Biochemist: This site on RelE, the toxin of a gammaproteobacterial RelE/RelB toxin-antitoxin system, mixes greasy side chains with glutamates and an exposed strand edge. How does a nanobody cover the grease while satisfying the polar groups?

The target is: MITVAETGPFQKKIATLLSLEERMELISYLAEHPNSGVLIQGSGGIRKLRWARQDSGKRSGIRVIYYFHSDMMPLYLLAAFGKNEKANISAKEKQLLAKAVEELVQFWRKRDEQCLH

The starting nanobody is: QWQLVESGGGLVQAGGSLRLSCTASYFTGVISYMGWYRQTAGNEREWVAFITSGGQQYYADSVKGRFTISRDNAKNTVYLQMNSLKPEDTAVYYCATSDFLRRLHVTYWGQGTPVTVSS

In silico complex, binder last:
């Protein structure tokens, strides 16, 4: 099972989009299916997952933006937005997310170098 | 060095009871919630029950009234009391905990404990 890490921006946004039960279903799904999201071209490995909400009072799905490289590091949940909110992330948002991913990858590489004298 | 240790699985006749436990070892953060998922052969993993740090309990409809989740904060342990077991409850049961550490909310998974309910 893949460890799933929710970033601060994701935590704030997902609380407005999903119930706690729906959030647990999403986390479980991605932990089991980390490659299910579509790769965003030119993003350095960031994926977008379309997620259907099962709350009877809601008809629109959400989009979940995440990074997954391998089972040697956590899957990082980066952002989320409602289908009605926007269709895709902007070029500026893509650039910001790519920089955040670069920092996460550097963090894990530094940790590996510490273990390997 | 985060570790989840599950126990209490096994073979039981329909109508019987089992109590699962999951202990979080080498914990360095603040546990937000703990819970259980299960997976039958060839199917997706489904959530069963979870309990928040404040003690709020949640149950899947399929187990409501039969299963009870509880936690012992002093031992970092969550329990799942499973009563009136049915053959349909046969699955591998996975513990999951969520912890808040350095601005991240991280979900960890146990190895699983098999439960078999014979008719």
């Amino acid at each position: 099972m893949i460890t799933v890490a929710e970033t601060g921006p994701f935590q704030k946004k997902i609380a407005t989009l999903l119930s706690l039960e729906e959030r647990m279903e999403l986390i479980s799904y991605l932990a089991e299916h980390p490659n299910s999201g579509v790769l965003i071209q030119g993003s350095g490995g960031i994926r977008k997952l379309r997620w259907a909400r099962q709350d009877s009072g809601k008809r629109s799905g959400i989009r979940v933006i995440y990074y997954f490289h391998s089972d040697m590091m956590p899957l990082y949940l980066l952002a989320a937005f409602g289908k009605n909110e926007k269709a895709n992330i902007s070029a500026k948002e893509k650039q910001l997310l790519a920089k955040a991913v670069e920092e996460l990858v550097q963090f894990w590489r530094k940790r590996d170098e510490q273990c390997l004298h | 060095q985060w570790q989840l240790v599950e126990s209490g699985g096994g073979l039981v006749q329909a109508g019987g009871s089992l109590r699962l436990s999951c202990t979080a070892s080498y914990f360095t953060g603040v546990i937000s919630y703990m819970g259980w998922y299960r997976q039958t052969a060839g199917n997706e993993r489904e959530w069963v029950a979870f309990i928040t740090s404040g003690g709020q309990q949640y149950y899947a409809d399929s187990v409501k009234g039969r299963f009870t989740i509880s936690r012992d904060n002093a031992k970092n342990t969550v329990y799942l009391q499973m009563n009136s077991l049915k053959p349909e409850d046969t699955a591998v049961y996975y513990c999951a905990t969520s912890d808040f550490l350095r601005r991240l909310h991280v979900t960890y998974w146990g190895q699983g404990t098999p439960v078999t309910v014979s008719s």

Structural biologist: Its CDR3 loop pairs with the target strand at Val4 and Glu6, while framework and other CDR residues cover the target helix around Met24. Numbering is sequential along each chain, not by an antibody scheme. All structures and binding outcomes here are computed, not measured.

Biochemist: Round one changes binder tyrosine 33 to isoleucine and histidine 105 to glycine. Where does that stand against the start, our baseline?

Structural biologist: Behind it in predicted binding. Tyr33 rests on target Met24, and His105 contacts target Glu6 and Gln11. The variant cannot be placed reliably, and neither change can be blamed alone.

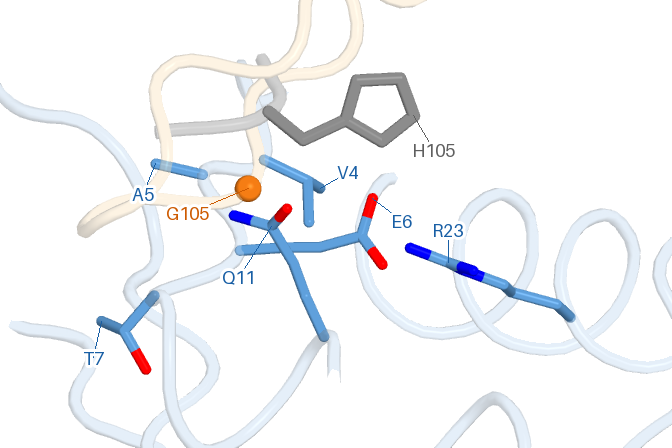
Histidine 105 to glycine, overlaid on the earlier pose near target Glu6 and Gln11, with the old side chain gray, the new orange and target residues blue. Throughout, dashed lines are the polar contacts of just the one model drawn; the text goes by what most predictions agree on, which may be fewer bonds.

Biochemist: Which way do phenylalanine 50 to isoleucine and histidine 105 to tyrosine push binding?

Structural biologist: Neither way appreciably, by prediction, so the baseline stays. Ile50 keeps target Met24 but loses Leu20 and Glu21. Tyr105 preserves the backbone pairing with target Glu6 and the packing, without histidine's additional hydrogen bond.

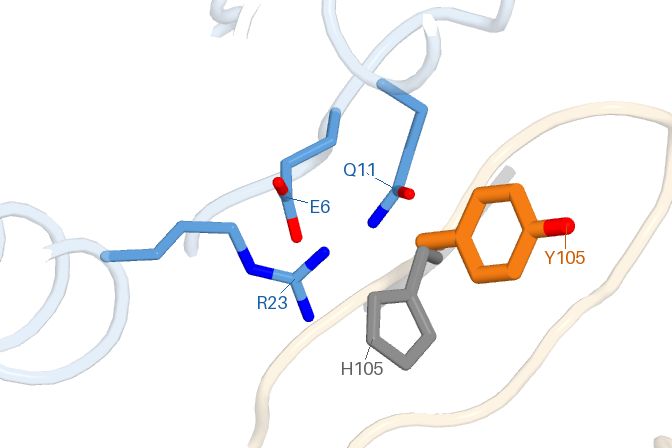
Histidine 105 to tyrosine beside target Glu6, Gln11 and Arg23.

Biochemist: Does leucine 101 to tryptophan, with arginine 103 to lysine, retain, exceed or fall short of baseline binding?

Structural biologist: It is predicted to exceed it, and both changes carry forward. Trp101 reaches target Phe107, where leucine has no steady contact. Lys103 loses arginine's backbone hydrogen bond to target Gln11. The added aromatic packing plausibly helps, though it isn't isolated.

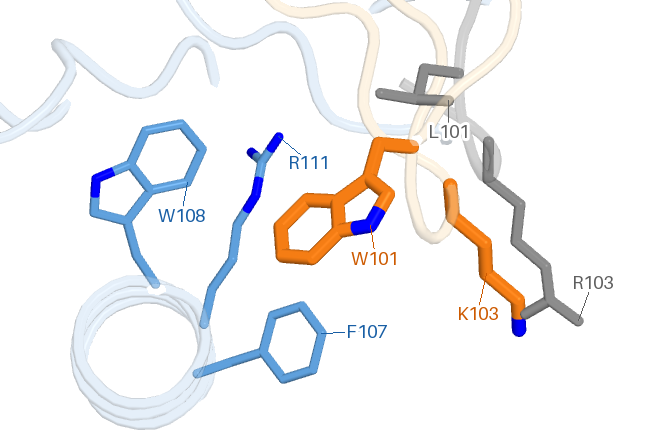
Leucine 101 to tryptophan and arginine 103 to lysine, with target Phe107, Trp108 and Arg111.

Biochemist: Where do tyrosine 58 to serine and arginine 102 to serine leave us?

Structural biologist: Far behind in predicted binding, with no dependable placement. Tyr58 covers target Leu20 and Arg102 lies against target Phe107. Serines are probably too short to replace that packing.

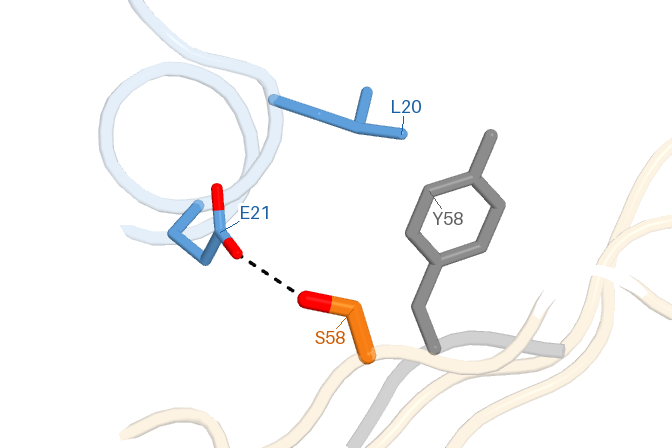
Tyrosine 58 to serine beside target Leu20 and Glu21.

Biochemist: Which direction for tryptophan 101 to leucine with histidine 105 to glycine?

Structural biologist: Sharply downward, as modelled, and the binding geometry is uncertain. The pair removes the rings touching target Phe107, Glu6 and Gln11. Glycine may also loosen the backbone that pairs with the strand.

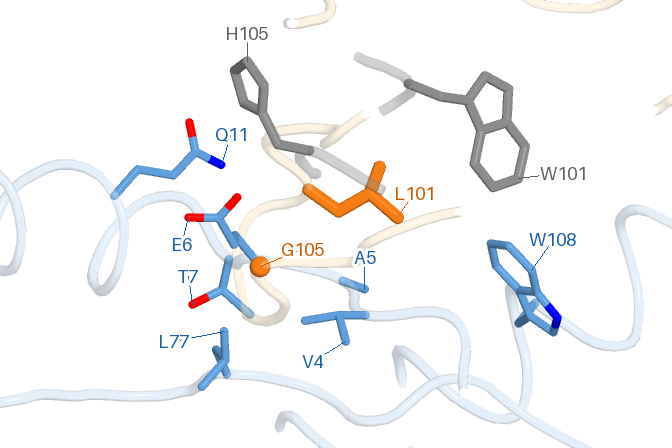
Tryptophan 101 to leucine and histidine 105 to glycine, overlaid on the earlier pose near target Glu6, Gln11 and Trp108.

Biochemist: Does lysine 103 to alanine with leucine 104 to threonine retain binding?

Structural biologist: It is predicted to fall far short, with no convincing fit. Lys103 only brushes the target, while binder Leu104 sits against target Thr7. Shorter, polar threonine may serve poorly there, but either change could alter the loop.

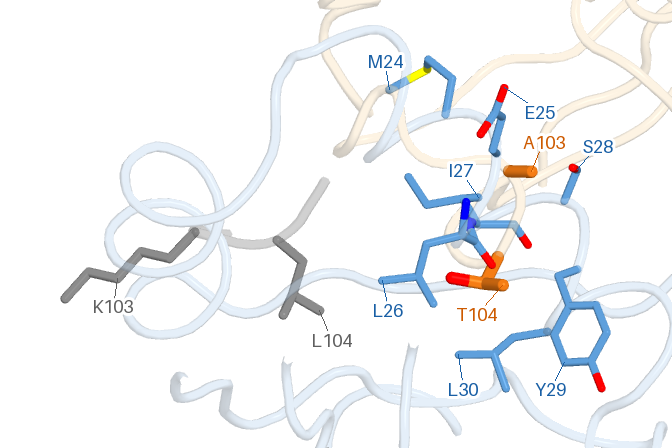
Lysine 103 to alanine and leucine 104 to threonine, overlaid on the earlier pose, with target Met24 through Leu30.

Biochemist: Where does histidine 105 to arginine stand?

Structural biologist: Ahead in predicted binding, making it the new baseline. Arginine keeps the backbone pairing and the packing against target Glu6 and Gln11, and adds a salt bridge to Glu6. That apparently outweighs a lost hydrogen bond to Gln11 and the nearby positive charge of target Arg23.

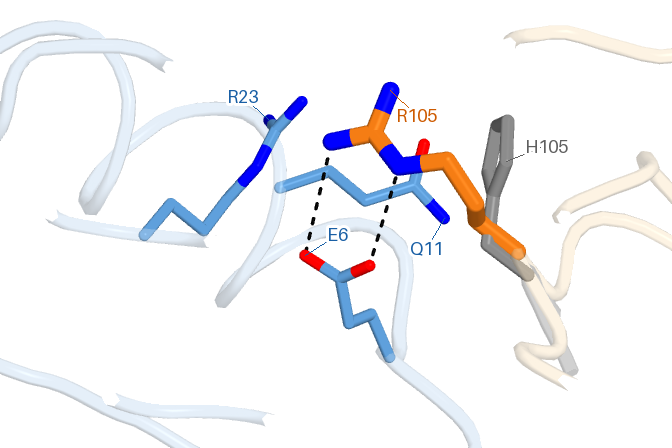
Histidine 105 to arginine among target Glu6, Gln11 and Arg23.

Biochemist: How do phenylalanine 100 to serine and threonine 107 to leucine move binding?

Structural biologist: Downward in the prediction, and the nanobody sits differently. Thr107 pairs its backbone with target Val4 and touches Ile27, whereas Leu107 meets target Met1 instead. Binder position 100 only grazes the target either way. Threonine's preference for strands may matter, though the changes come together.

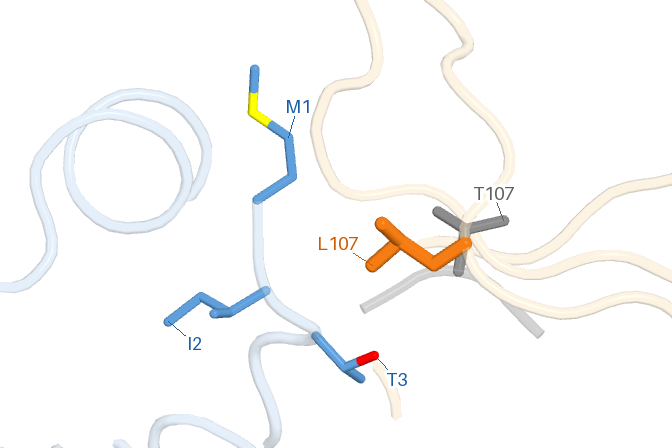
Threonine 107 to leucine near target Met1, Ile2 and Thr3, with the old binder overlaid on the new pose.

Biochemist: Does tyrosine 33 to isoleucine with arginine 102 to methionine match baseline binding?

Structural biologist: It exceeds it, as computed, and both are kept. Position 33 shifts from target Met24 to Leu20, and Met102 settles against target Phe107, which arginine only skims in this baseline. An uncharged, flexible chain may suit that ring. Ile33 also appears in round one's losing pair, so its own value is unclear.

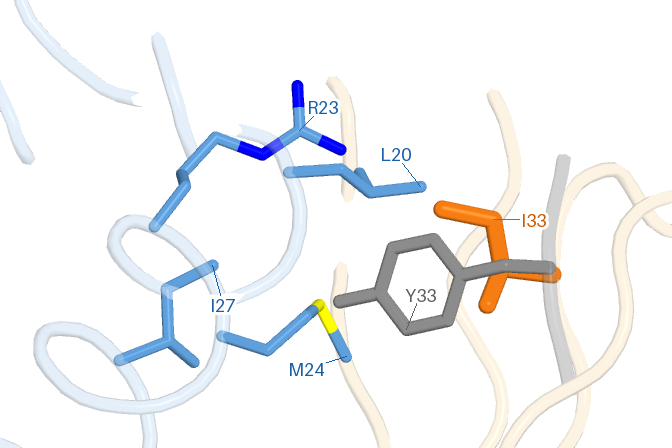
Tyrosine 33 to isoleucine beside target Leu20, Arg23, Met24 and Ile27.

Biochemist: Where does phenylalanine 50 to tyrosine rank?

Structural biologist: Far behind for predicted binding. The ring trades target Met24 for Leu20, while binder Arg45 loses a backbone hydrogen bond to target Glu32, and Arg105 its packing on target Gln11. Perhaps the added hydroxyl is hard to accommodate against the helix.

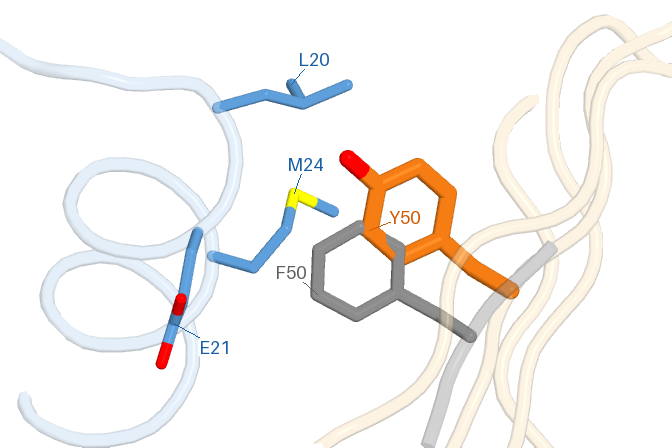
Phenylalanine 50 to tyrosine beside target Leu20, Glu21 and Met24.

Biochemist: Which way does arginine 105 to methionine push?

Structural biologist: Steeply downward in predicted binding, leaving no trustworthy complex. Arg105 lies against target Glu6, Gln11 and Arg23. Methionine is long but neutral, suggesting that reach alone is insufficient in this polar patch.

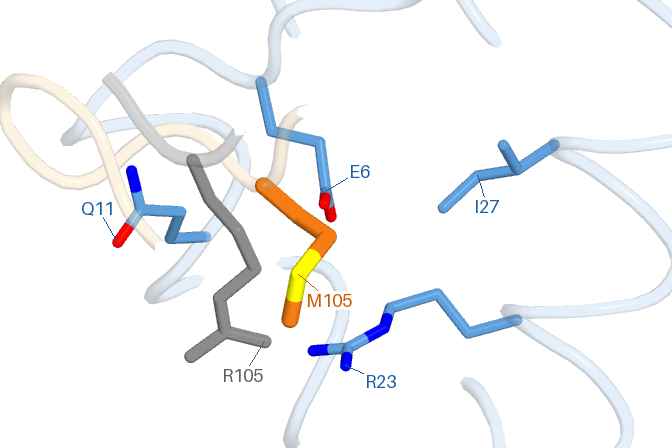
Arginine 105 to methionine, overlaid on the earlier pose near target Glu6, Gln11 and Arg23.

Biochemist: Does arginine 105 to tyrosine retain binding?

Structural biologist: It is expected to fall far short. Tyrosine keeps the backbone pairing and packing at target Glu6 and Gln11, but binder Arg45 and Lys103 lose backbone hydrogen bonds. Losing the charge may matter, although this baseline's model doesn't show the salt bridge.

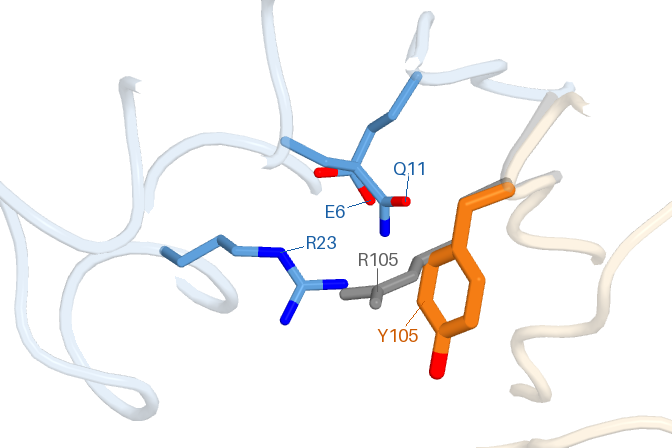
Arginine 105 to tyrosine among target Glu6, Gln11 and Arg23.

Biochemist: Where does tyrosine 58 to serine with lysine 103 to valine stand?

Structural biologist: Far behind, by prediction, with no reliable arrangement. Tyr58 covers target Leu20 and Glu21, and Lys103 makes a backbone hydrogen bond to target Gln11. Both Ser58 variants fare badly, suggesting that the ring matters, though neither isolates it.

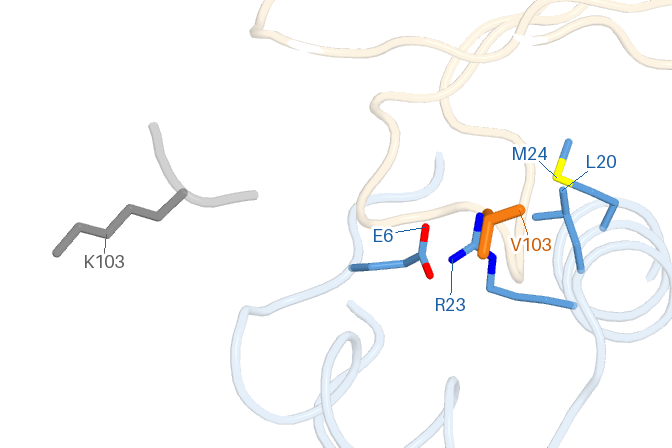
Lysine 103 to valine, overlaid on the earlier pose, with target Glu6, Leu20, Arg23 and Met24.

Biochemist: And the direction for lysine 103 to isoleucine with arginine 105 to glycine?

Structural biologist: Strongly downward in modelled binding, and the variant's position is unresolved. Glycine removes the side chain lying against target Glu6, and branched isoleucine might distort the backbone that bonds to target Gln11.

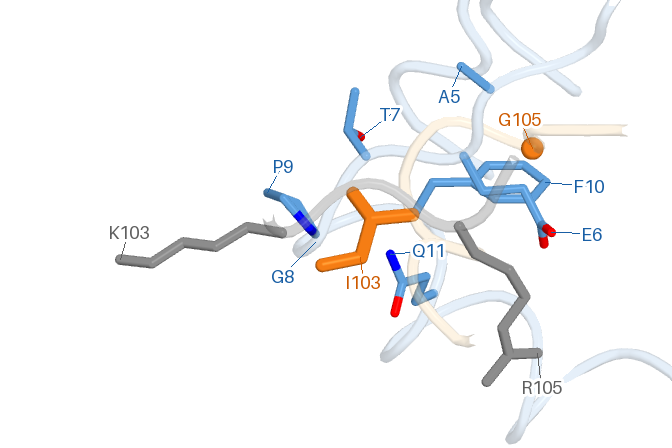
Lysine 103 to isoleucine and arginine 105 to glycine, overlaid on the earlier pose along target Ala5 through Gln11.

Biochemist: Does isoleucine 33 to leucine with threonine 52 to valine retain binding?

Structural biologist: It is predicted to exceed the baseline, and replaces it. Leu33 spans target Leu20 and Met24, where isoleucine covers only Leu20. Position 52 just grazes Leu20 before and after. Leucine's shape is a plausible explanation, but valine may contribute.

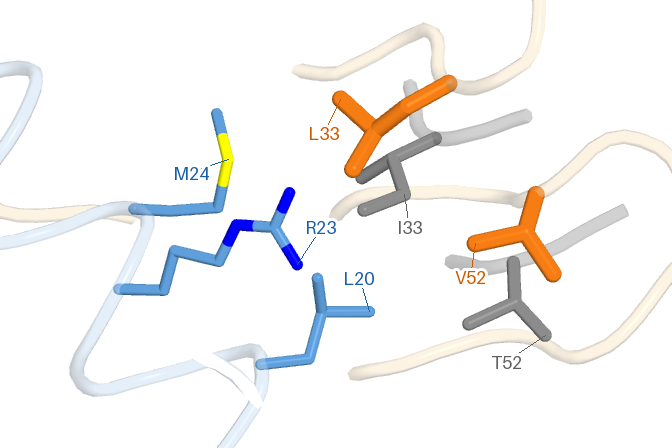
Isoleucine 33 to leucine and threonine 52 to valine beside target Leu20, Arg23 and Met24.

Biochemist: Where do tyrosine 26 to tryptophan and phenylalanine 100 to methionine put us?

Structural biologist: About level in predicted binding, so neither is kept. Position 26 has no steady target contact either way. Met100 meets target Gln11 more fully than phenylalanine does, without evident benefit.

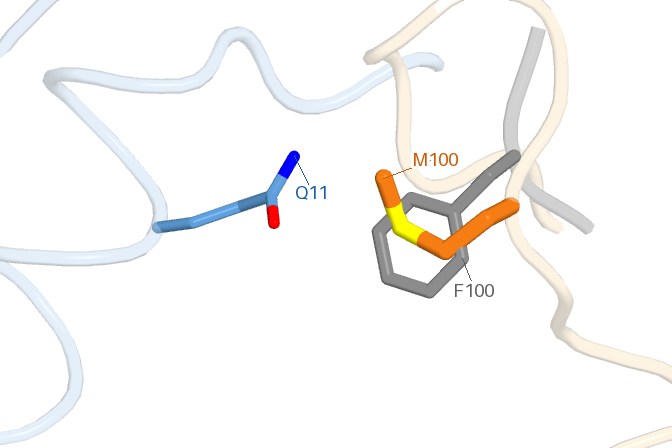
Phenylalanine 100 to methionine beside target Gln11.

Biochemist: Which way do leucine 33 to isoleucine and phenylalanine 50 to tyrosine move binding?

Structural biologist: Far downward, as predicted. Ile33 only skims target Leu20 and Met24, which leucine covers, and Tyr50 keeps Met24 but loses Leu20 and Glu21. That agrees with tyrosine's poor showing alone at position 50.

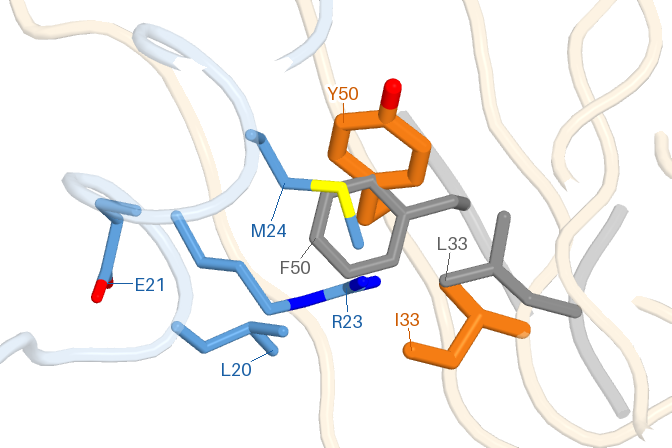
Leucine 33 to isoleucine and phenylalanine 50 to tyrosine beside target Leu20, Glu21, Arg23 and Met24.

Biochemist: Which design ranks highest overall?

Structural biologist: The one carrying Leu33, Val52, Trp101, Met102, Lys103 and Arg105. Its predicted binding is far better than the start's, and its interface is confidently modelled.

Its sequence is: QWQLVESGGGLVQAGGSLRLSCTASYFTGVISLMGWYRQTAGNEREWVAFIVSGGQQYYADSVKGRFTISRDNAKNTVYLQMNSLKPEDTAVYYCATSDFWMKLRVTYWGQGTPVTVSS

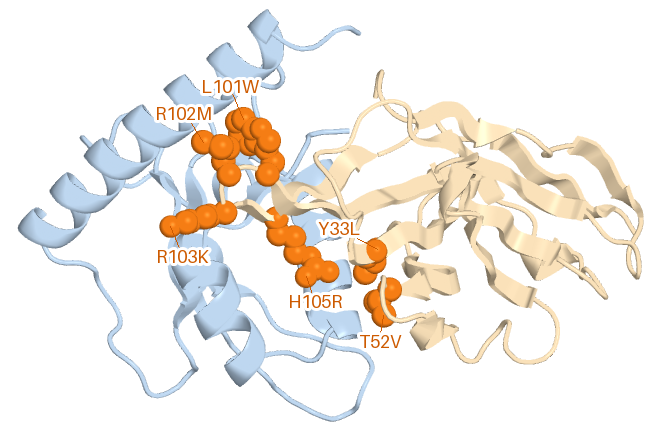
The whole final complex, with the target pale blue, the binder pale orange and side chains differing from the start as orange spheres.

Biochemist: So what does this target want from a binder?

Structural biologist: The predictions favor backbone pairing from binder Arg105 and Thr107 to target Glu6 and Val4, with arginine's charge beside Glu6. They favor hydrophobic cover over target Leu20 and Met24, supplied by Leu33, Phe50 and Tyr58, and large nonpolar side chains, Trp101 and Met102, against target Phe107. Binder Tyr37, Trp47 and Trp109 add packing and hydrogen bonds, though no round varies them.

They disfavor tyrosine at binder position 50 and replacing Arg105 with methionine or tyrosine. On the weaker evidence of paired changes, they also discourage Gly105, Ser58, Thr104, Leu107, and alanine, valine or isoleucine at 103.